The surface that the binder covered on this intestinal-like fatty acid-binding protein (isoform X2, from Microcaecilia unicolor) took in helices, strands and loops, with hydrophobic side chains among polar and charged ones. The binder was a 118-residue nanobody, numbered here sequentially along its chain, as is the target. All structures and binding outcomes were computed, and none was measured by experiment.

Target sequence: MSFDGTWKVDRSDNYEKFLEKMGVDEEKRKLAAHDNMKLKIKQNGKQFSVHESSVYGSVNYFLDNTFQFEVDIDVLLVGEWTLNGAKMEGEFTRQDNKKVLKTTREIVGGELVQTYLYEGVKATRIFKRE

Starting nanobody: QVQLVETGGGLVQAGGSLRLSCATSGFNIALLRSGWYRQAPGKERELVASITSGGTINYADSVKGRFTISRDNAKNTISLEMNSLKPDDTAVYYCNIGGGPFRPRLNWGQGTQVTVSS

Backbone model:
């Protein structure tokens, strides 16, 4: 209920620098910064179903403790999400170097705010409800 | 849901050739890293070959010079040409696609069985 809805990325802060710290090359960082991300979220208690569409295509997934992302085809982040009140908090360890990504999702002022923290670099992506 | 469908497997004699194909839908594979993997009975799944969005190709040492990965963006297909096959190449072969930054890897498909007899 709290996170339910269709959310469209509106703006980002420091996202390309965060991606650079994560090891994403320049061409991919620029693409990611303009990916037209849309999230359709259904929340059932502490479980979240997400339909995601972007310039990369569309996928469905659950928010769980296993993520893969394009730094390298075999780079794996492993961790868990915790719902603390109205705030989702995630802590994930990169399996290739054991460094930690901390991320959150929270509704602030009617907007979905996603934050990222990796090796001292912070970024945000803000989504508006459609 | 997005689909990955592997085809082209079969039974072949040592020294023979096969061409595997991965049909994809729902992705812009020109923008994503793609790969072929294999899993033999009792072993962990291993990367065989990968191709990045920029066209950089990597192969496992065990298949270098014998296997060729390719991508046809117009047909949304990823292929693996396998030559000089050995019994040790016997495995179920899978394709997969990276989802971009912070997107999960796709669920594995059924794969396609490759069996190389001596």
């Amino acid at each position: 209920m709290s996170f339910d809805g269709t959310w469209k990325v509106d703006r980002s802060d420091n996202y390309e620098k965060f991606l650079e710290k994560m090891g994403v090359d320049e061409e991919k960082r620029k693409l990611a910064a303009h990916d037209n991300m849309k999230l359709k979220i259904k929340q059932n208690g502490k479980q979240f179903s997400v339909h995601e569409s972007s310039v990369y295509g569309s996928v469905n997934y659950f928010l769980d403790n296993t993520f893969q992302f394009e730094v390298d085809i075999d780079v794996l982040l492993v961790g868990e999400w915790t719902l603390n009140g109205a705030k989702m908090e995630g802590e994930f360890t990169r399996q290739d170097n054991k460094k930690v990504l901390k991320t959150t999702r929270e509704i602030v002022g009617g907007e979905l705010v996603q934050t990222y923290l990796y090796e001292g670099v912070k970024a945000t992506r803000i989504f508006k409800r459609e | 849901q997005v689909q990955l469908v592997e085809t082209g497997g079969g039974l072949v004699q040592a020294g023979g050739s096969l061409r595997l194909s991965c049909a994809t839908s729902g992705f812009n594979i020109a923008l994503l890293r793609s790969g072929w993997y294999r899993q033999a009975p009792g072993k962990e799944r291993e990367l065989v070959a990968s191709i990045t969005s920029g066209g950089t190709i990597n192969y496992a040492d065990s298949v270098k010079g014998r296997f060729t990965i390719s991508r046809d963006n117009a047909k949304n297909t990823i292929s693996l040409e396998m030559n000089s096959l050995k019994p040790d190449d016997t495995a179920v072969y899978y394709c997969n696609i990276g989802g971009g930054p912070f997107r999960p890897r796709l669920n594995w498909g059924q794969g396609t069985q490759v069996t190389v007899s001596s």

Each candidate carried one mutation, made in the current lead and compared with it. The starting nanobody served as the first lead.

## Candidate 1: position 103

If given p.Arg103Ile, the binder was predicted to bind the target worse. In CDR3, Arg103 had lain against the target's Glu52 and Tyr56, forming a salt bridge with Glu52 and a hydrogen bond to Ser54. With isoleucine, no reliable binding pose emerged. A short, branched hydrocarbon probably could not replace arginine's reach and polar tip, and arginine was kept.

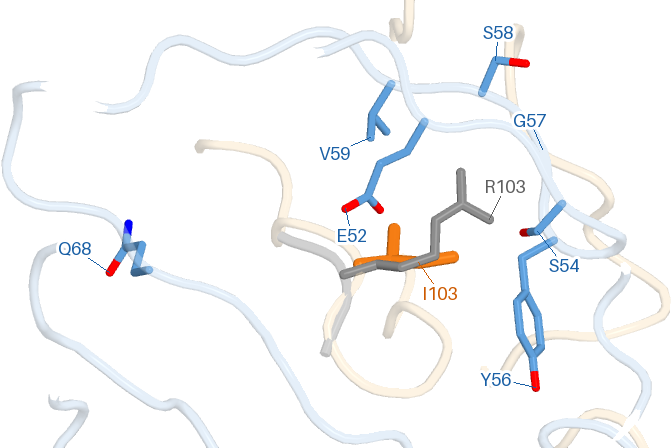
The p.Arg103Ile site near the target's Glu52, Ser54 and Tyr56, with the old side chain gray, the new one orange and target residues blue. Only one of the repeated predictions is pictured each time, with dashes for its possible hydrogen bonds; the description keeps to bonds found in a majority of the models.

## Candidate 2: position 27

Incorporating p.Phe27Leu raised the predicted affinity. Phe27, in CDR1, had rested on the target's Val59, whereas leucine only grazed Tyr56, Gly57 and Ser58. These lighter contacts did not explain the gain, although a smaller side chain may have let the loop settle more comfortably. This candidate became the current lead.

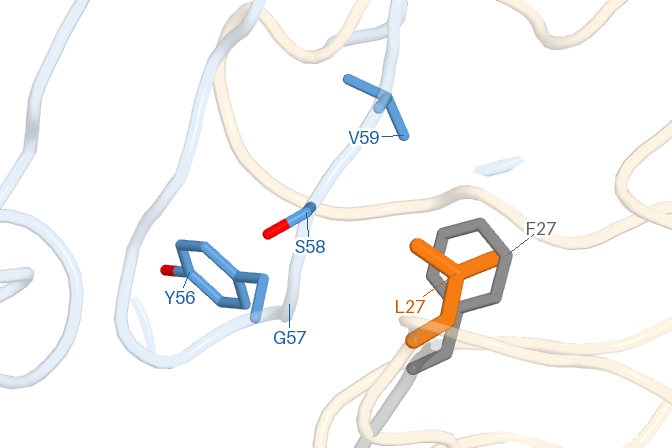
The p.Phe27Leu site with the target's Tyr56, Gly57, Ser58 and Val59.

## Candidate 3: position 32

As for p.Leu32Lys, the binder ended up binding far worse in the model. Leu32, in CDR1, had packed against Tyr56 in a target loop, and the lysine variant found no dependable pose. Placing a charge where a nonpolar side chain had covered an aromatic ring may have been costly. Leucine stayed.

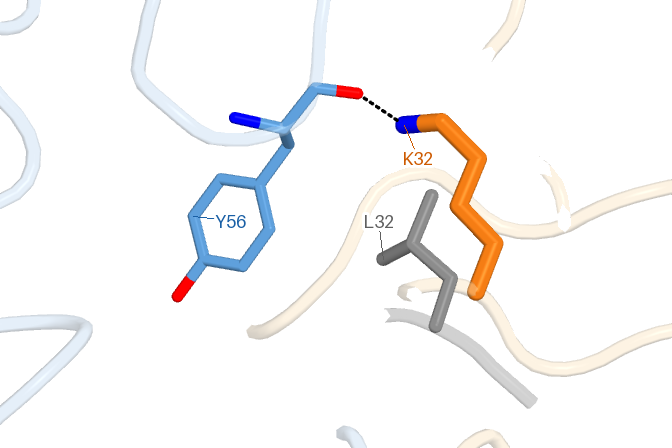
The p.Leu32Lys site beside the target's Tyr56.

## Candidate 4: position 105

With p.Arg105Lys, the binder was expected to bind about as well as before. In the current lead, this CDR3 arginine hydrogen-bonded to the target's Gln68 through both backbone and side-chain interactions and leaned on Glu70. Lysine kept the backbone bond, packed against Gln68, Glu70 and Leu76, and formed a salt bridge with Glu70. Either long, positive side chain apparently suited the site, and the lead was unchanged.

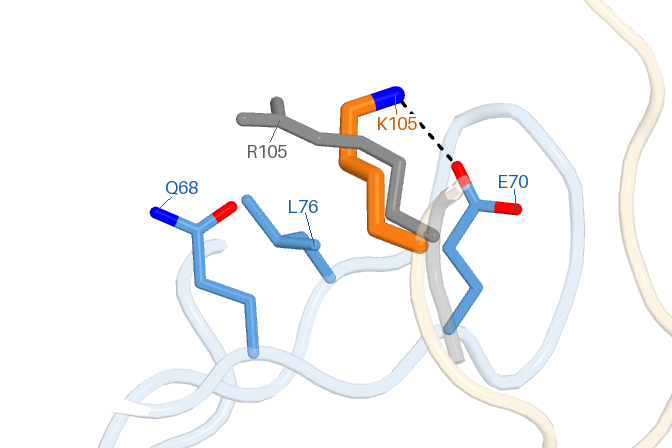
The p.Arg105Lys site with the target's Gln68, Glu70 and Leu76.

## Candidate 5: position 32

Incorporating p.Leu32Ala reduced the computed affinity. Unlike leucine, alanine made no lasting contact with the target, and the binder's Asn28 also stopped packing on Tyr56. A methyl group was presumably too short to reach the ring, so the mutation was dropped.

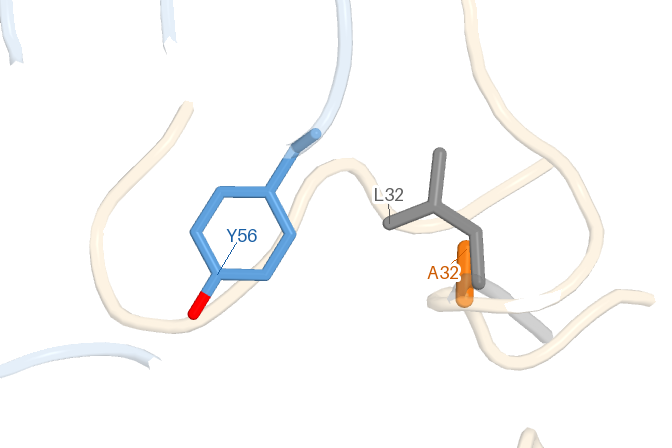
The p.Leu32Ala site and the target's Tyr56.

## Candidate 6: position 27

As for p.Leu27Met, predicted binding remained about the same. Methionine packed on the target's Gly57, which leucine had only brushed. Elsewhere, the binder's Arg103 traded packing on Tyr56 for packing on the target's Met37 and came close to the like charge of its Arg125. These shifts brought no net benefit, and leucine was retained.

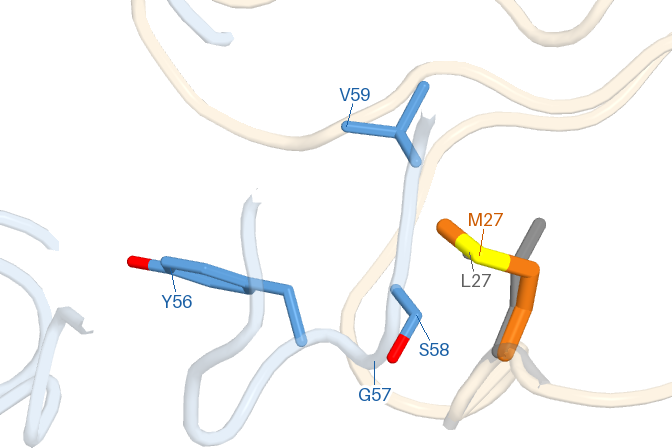
The p.Leu27Met site alongside target residues Tyr56 to Val59.

## Candidate 7: position 53

If given p.Ser53Asn, the binder was predicted to bind no differently. Ser53, in CDR2, had made only glancing contact with the target's Lys28, and asparagine was similarly tentative with target residues Glu27, Lys28 and Leu31. The binder's Arg105 lost a hydrogen bond to Gln68 without evident cost. Position 53 seemed peripheral, and serine stayed.

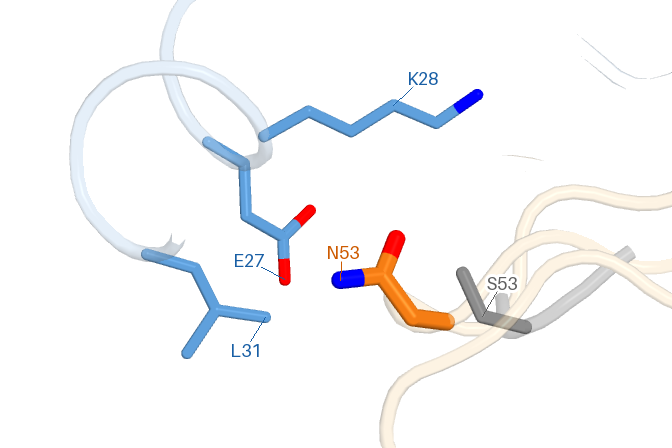
The p.Ser53Asn site near the target's Glu27, Lys28 and Leu31.

## Candidate 8: position 102

Incorporating p.Phe102Tyr lowered the modelled affinity. Phe102, in CDR3, had nestled among the target's Phe18, Leu19, Met22, Phe69, Leu77 and Leu101, while its backbone hydrogen-bonded to that of Glu70. Tyrosine lost these contacts and lay against the target's Thr103 and Tyr116 in a different pose. The hydrophobic pocket probably offered the added hydroxyl no partner to repay its removal from water. Phenylalanine was kept.

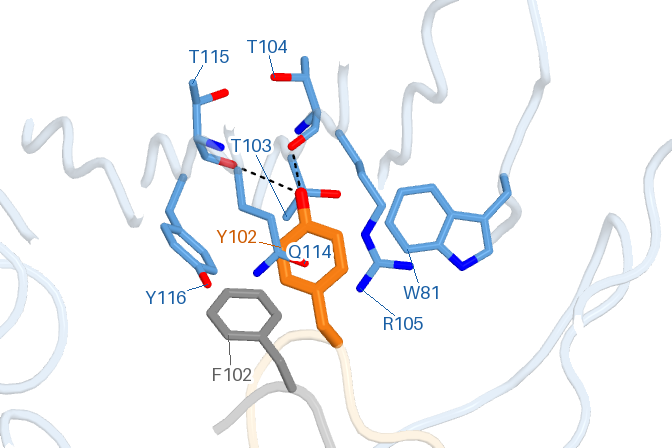
The p.Phe102Tyr site, with the old binder laid onto the new pose, near the target's Trp81, Thr103 and Tyr116.

## Candidate 9: position 32

As for p.Leu32Thr, the binder ended up with weaker predicted binding. Threonine scarcely reached the target's Tyr56, on which leucine had rested. The binder's Leu27 gained packing on Tyr56 and Gly57, but its Asn28 lost packing on Tyr56 and its Arg105 lost a hydrogen bond to Gln68. Like alanine, threonine seemed too short to cover the ring, and it was not adopted.

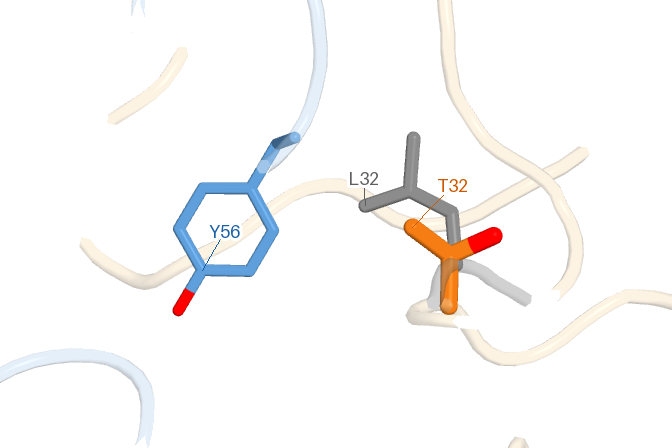
The p.Leu32Thr site next to the target's Tyr56.

## Candidate 10: position 32

With p.Leu32Tyr, the binder was expected to bind far worse. Leucine's contact with the target's Tyr56 gave way to a complex with no trustworthy pose. Since both smaller and larger side chains had now fared poorly, the site appeared to select for shape as well as nonpolar character. The lead kept Leu32.

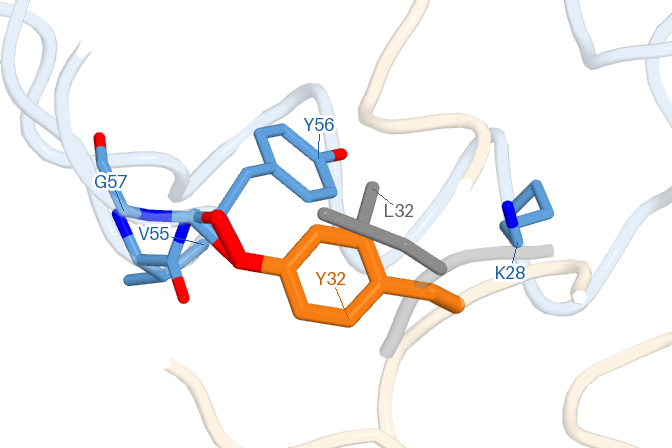
The p.Leu32Tyr site with the target's Lys28, Val55, Tyr56 and Gly57.

## Candidate 11: position 98

Incorporating p.Gly98Arg boosted the predicted affinity. Gly98, in CDR3, had hardly touched the target's Glu70, whereas arginine packed against it and formed a salt bridge. The new pairing apparently outweighed two losses, the salt bridge from the binder's Arg33 to Asp74 and the hydrogen bond from its Arg105 to Gln68. This candidate, which also carried Leu27, became the current lead.

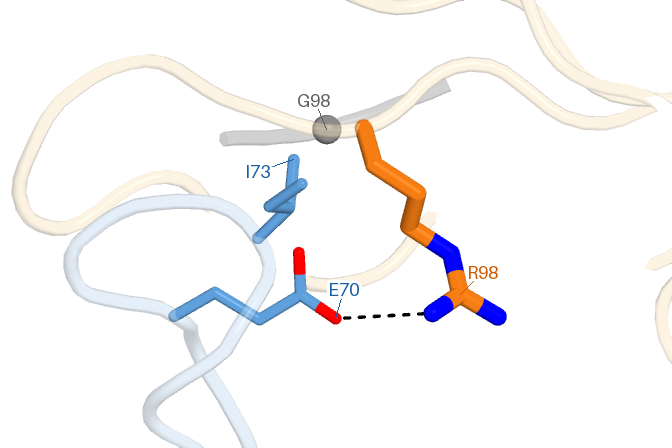
The p.Gly98Arg site with the target's Glu70 and Ile73.

## Candidate 12: position 98

As for p.Arg98Ser, the binder ended up binding worse in the model. Serine gave up the packing and salt bridge with the target's Glu70 and merely skimmed Glu70, Asp72 and Ile73. The binder's Tyr37 gained contact with Ile73 and its Arg103 gained hydrogen bonds to Ser54 and the Gly57 backbone, while its Pro101 left the target's Ala32. Serine, like glycine, lacked the length and charge that Glu70 seemed to reward. Arginine stayed.

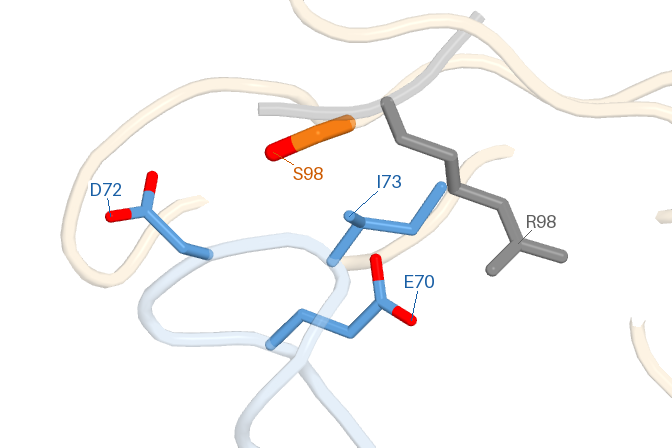
The p.Arg98Ser site with the target's Glu70, Asp72 and Ile73.

## Candidate 13: position 32

If given p.Leu32Pro, the binder was predicted to bind far worse. No credible pose replaced the one in which leucine met the target's Tyr56. Proline is nonpolar, but it lacks leucine's reach and restricts the backbone, which may have distorted CDR1. The mutation was discarded.

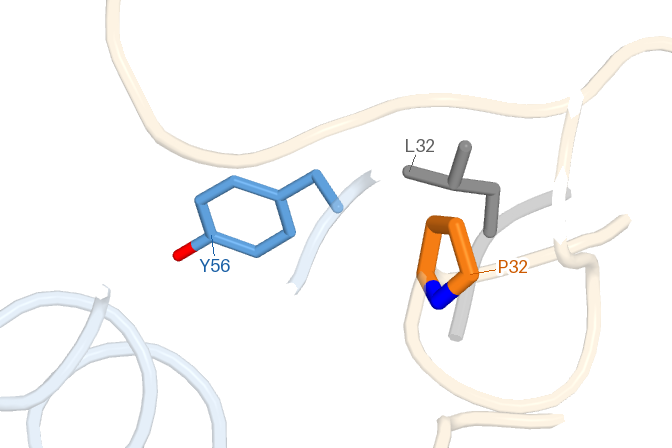
The p.Leu32Pro site opposite the target's Tyr56.

## Candidate 14: position 33

Incorporating p.Arg33Ile left the computed affinity essentially unaltered. This CDR1 arginine had formed salt bridges with the target's Glu70 and Asp72 in the starting design, but in the current lead it only packed on Ile73. Isoleucine did the same, suggesting that the charge had become dispensable. The lead retained arginine.

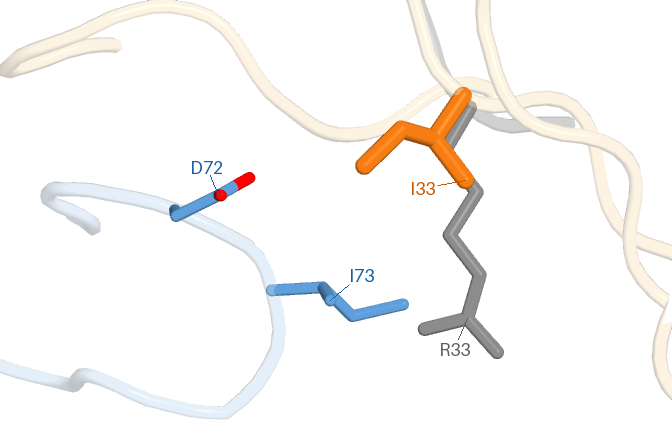
The p.Arg33Ile site near the target's Asp72 and Ile73.

## Candidate 15: position 106

As for p.Leu106Ile, the binder ended up with poorer predicted binding. Leu106, in CDR3, had packed on Val59 in a target strand, but isoleucine held no consistent contact. In the binder's framework, Val2 moved onto Val59 and Gln3 lost its hydrogen bond to the Ser58 backbone. Branching closer to the backbone probably spoiled the fit, and leucine was kept.

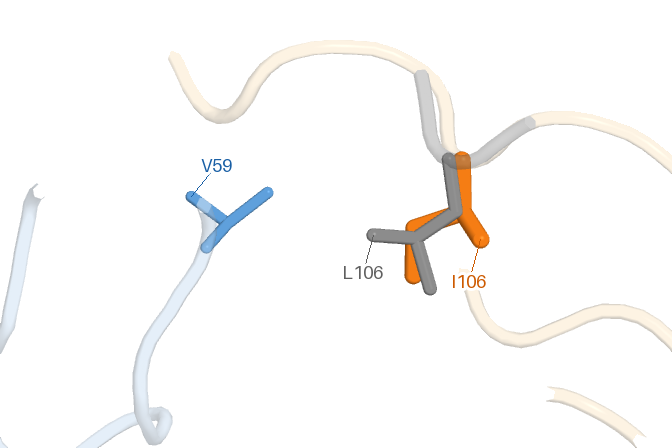
The p.Leu106Ile site beside the target's Val59.

## Candidate 16: position 106

With p.Leu106Gln, the binder was expected to bind worse. Glutamine did not sustain leucine's contact with the target's Val59, and its polar amide was presumably a poor match for that hydrocarbon surface. Together with the isoleucine result, this suggested that both shape and hydrophobicity mattered. The lead was unchanged.

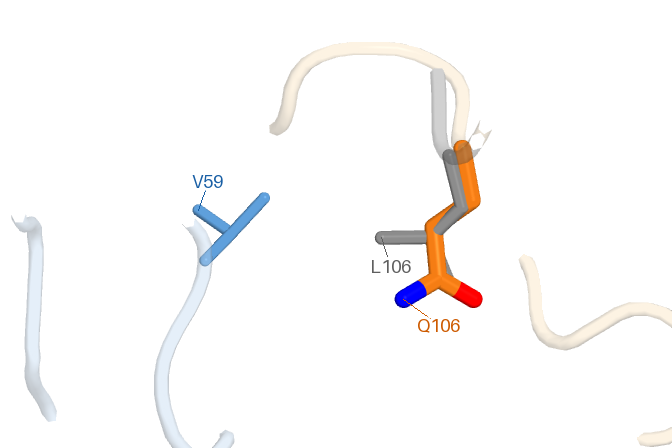
The p.Leu106Gln site and the target's Val59.

## The resulting design

The best design was candidate 11, carrying p.Phe27Leu + p.Gly98Arg. It was predicted to bind far better than the starting nanobody, with moderate confidence in the modelled interface.

Final nanobody: QVQLVETGGGLVQAGGSLRLSCATSGLNIALLRSGWYRQAPGKERELVASITSGGTINYADSVKGRFTISRDNAKNTISLEMNSLKPDDTAVYYCNIRGGPFRPRLNWGQGTQVTVSS

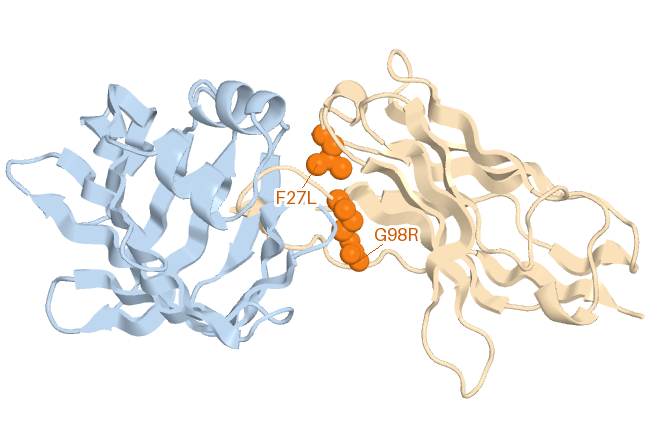
The whole final complex, with the target pale blue, the binder pale orange and the side chains from p.Phe27Leu + p.Gly98Arg as orange spheres.

## What the predictions favored

The predictions favored an interface carried by CDR3 and CDR1. The binder's Phe102 supplied an unsubstituted aromatic ring to the pocket formed by the target's Phe18, Leu19, Met22, Phe69, Val71 and Leu101. Leucine at binder position 32 covered the target's Tyr56, and leucine at 106 covered Val59. Backbone hydrogen bonds tied CDR1 to the target's Tyr56 and Ser58, and CDR3 to its Gln68 and Glu70.

Long, positive side chains were favored around the target's Glu70, with arginine at binder position 98 and either arginine or lysine at 105. Arginine was also preferred to isoleucine at 103, although in the final model it packed on Tyr56 without its original salt bridge to Glu52. At 27, leucine was favored over phenylalanine and methionine served equally well. Position 33 tolerated isoleucine, and 53 tolerated asparagine.

The changes to avoid, by these predictions, were a hydroxyl on the ring at 102, a small neutral residue at 98, and isoleucine or glutamine at 106. Position 32 was especially demanding, since every replacement tried there weakened predicted binding, most severely lysine, tyrosine and proline.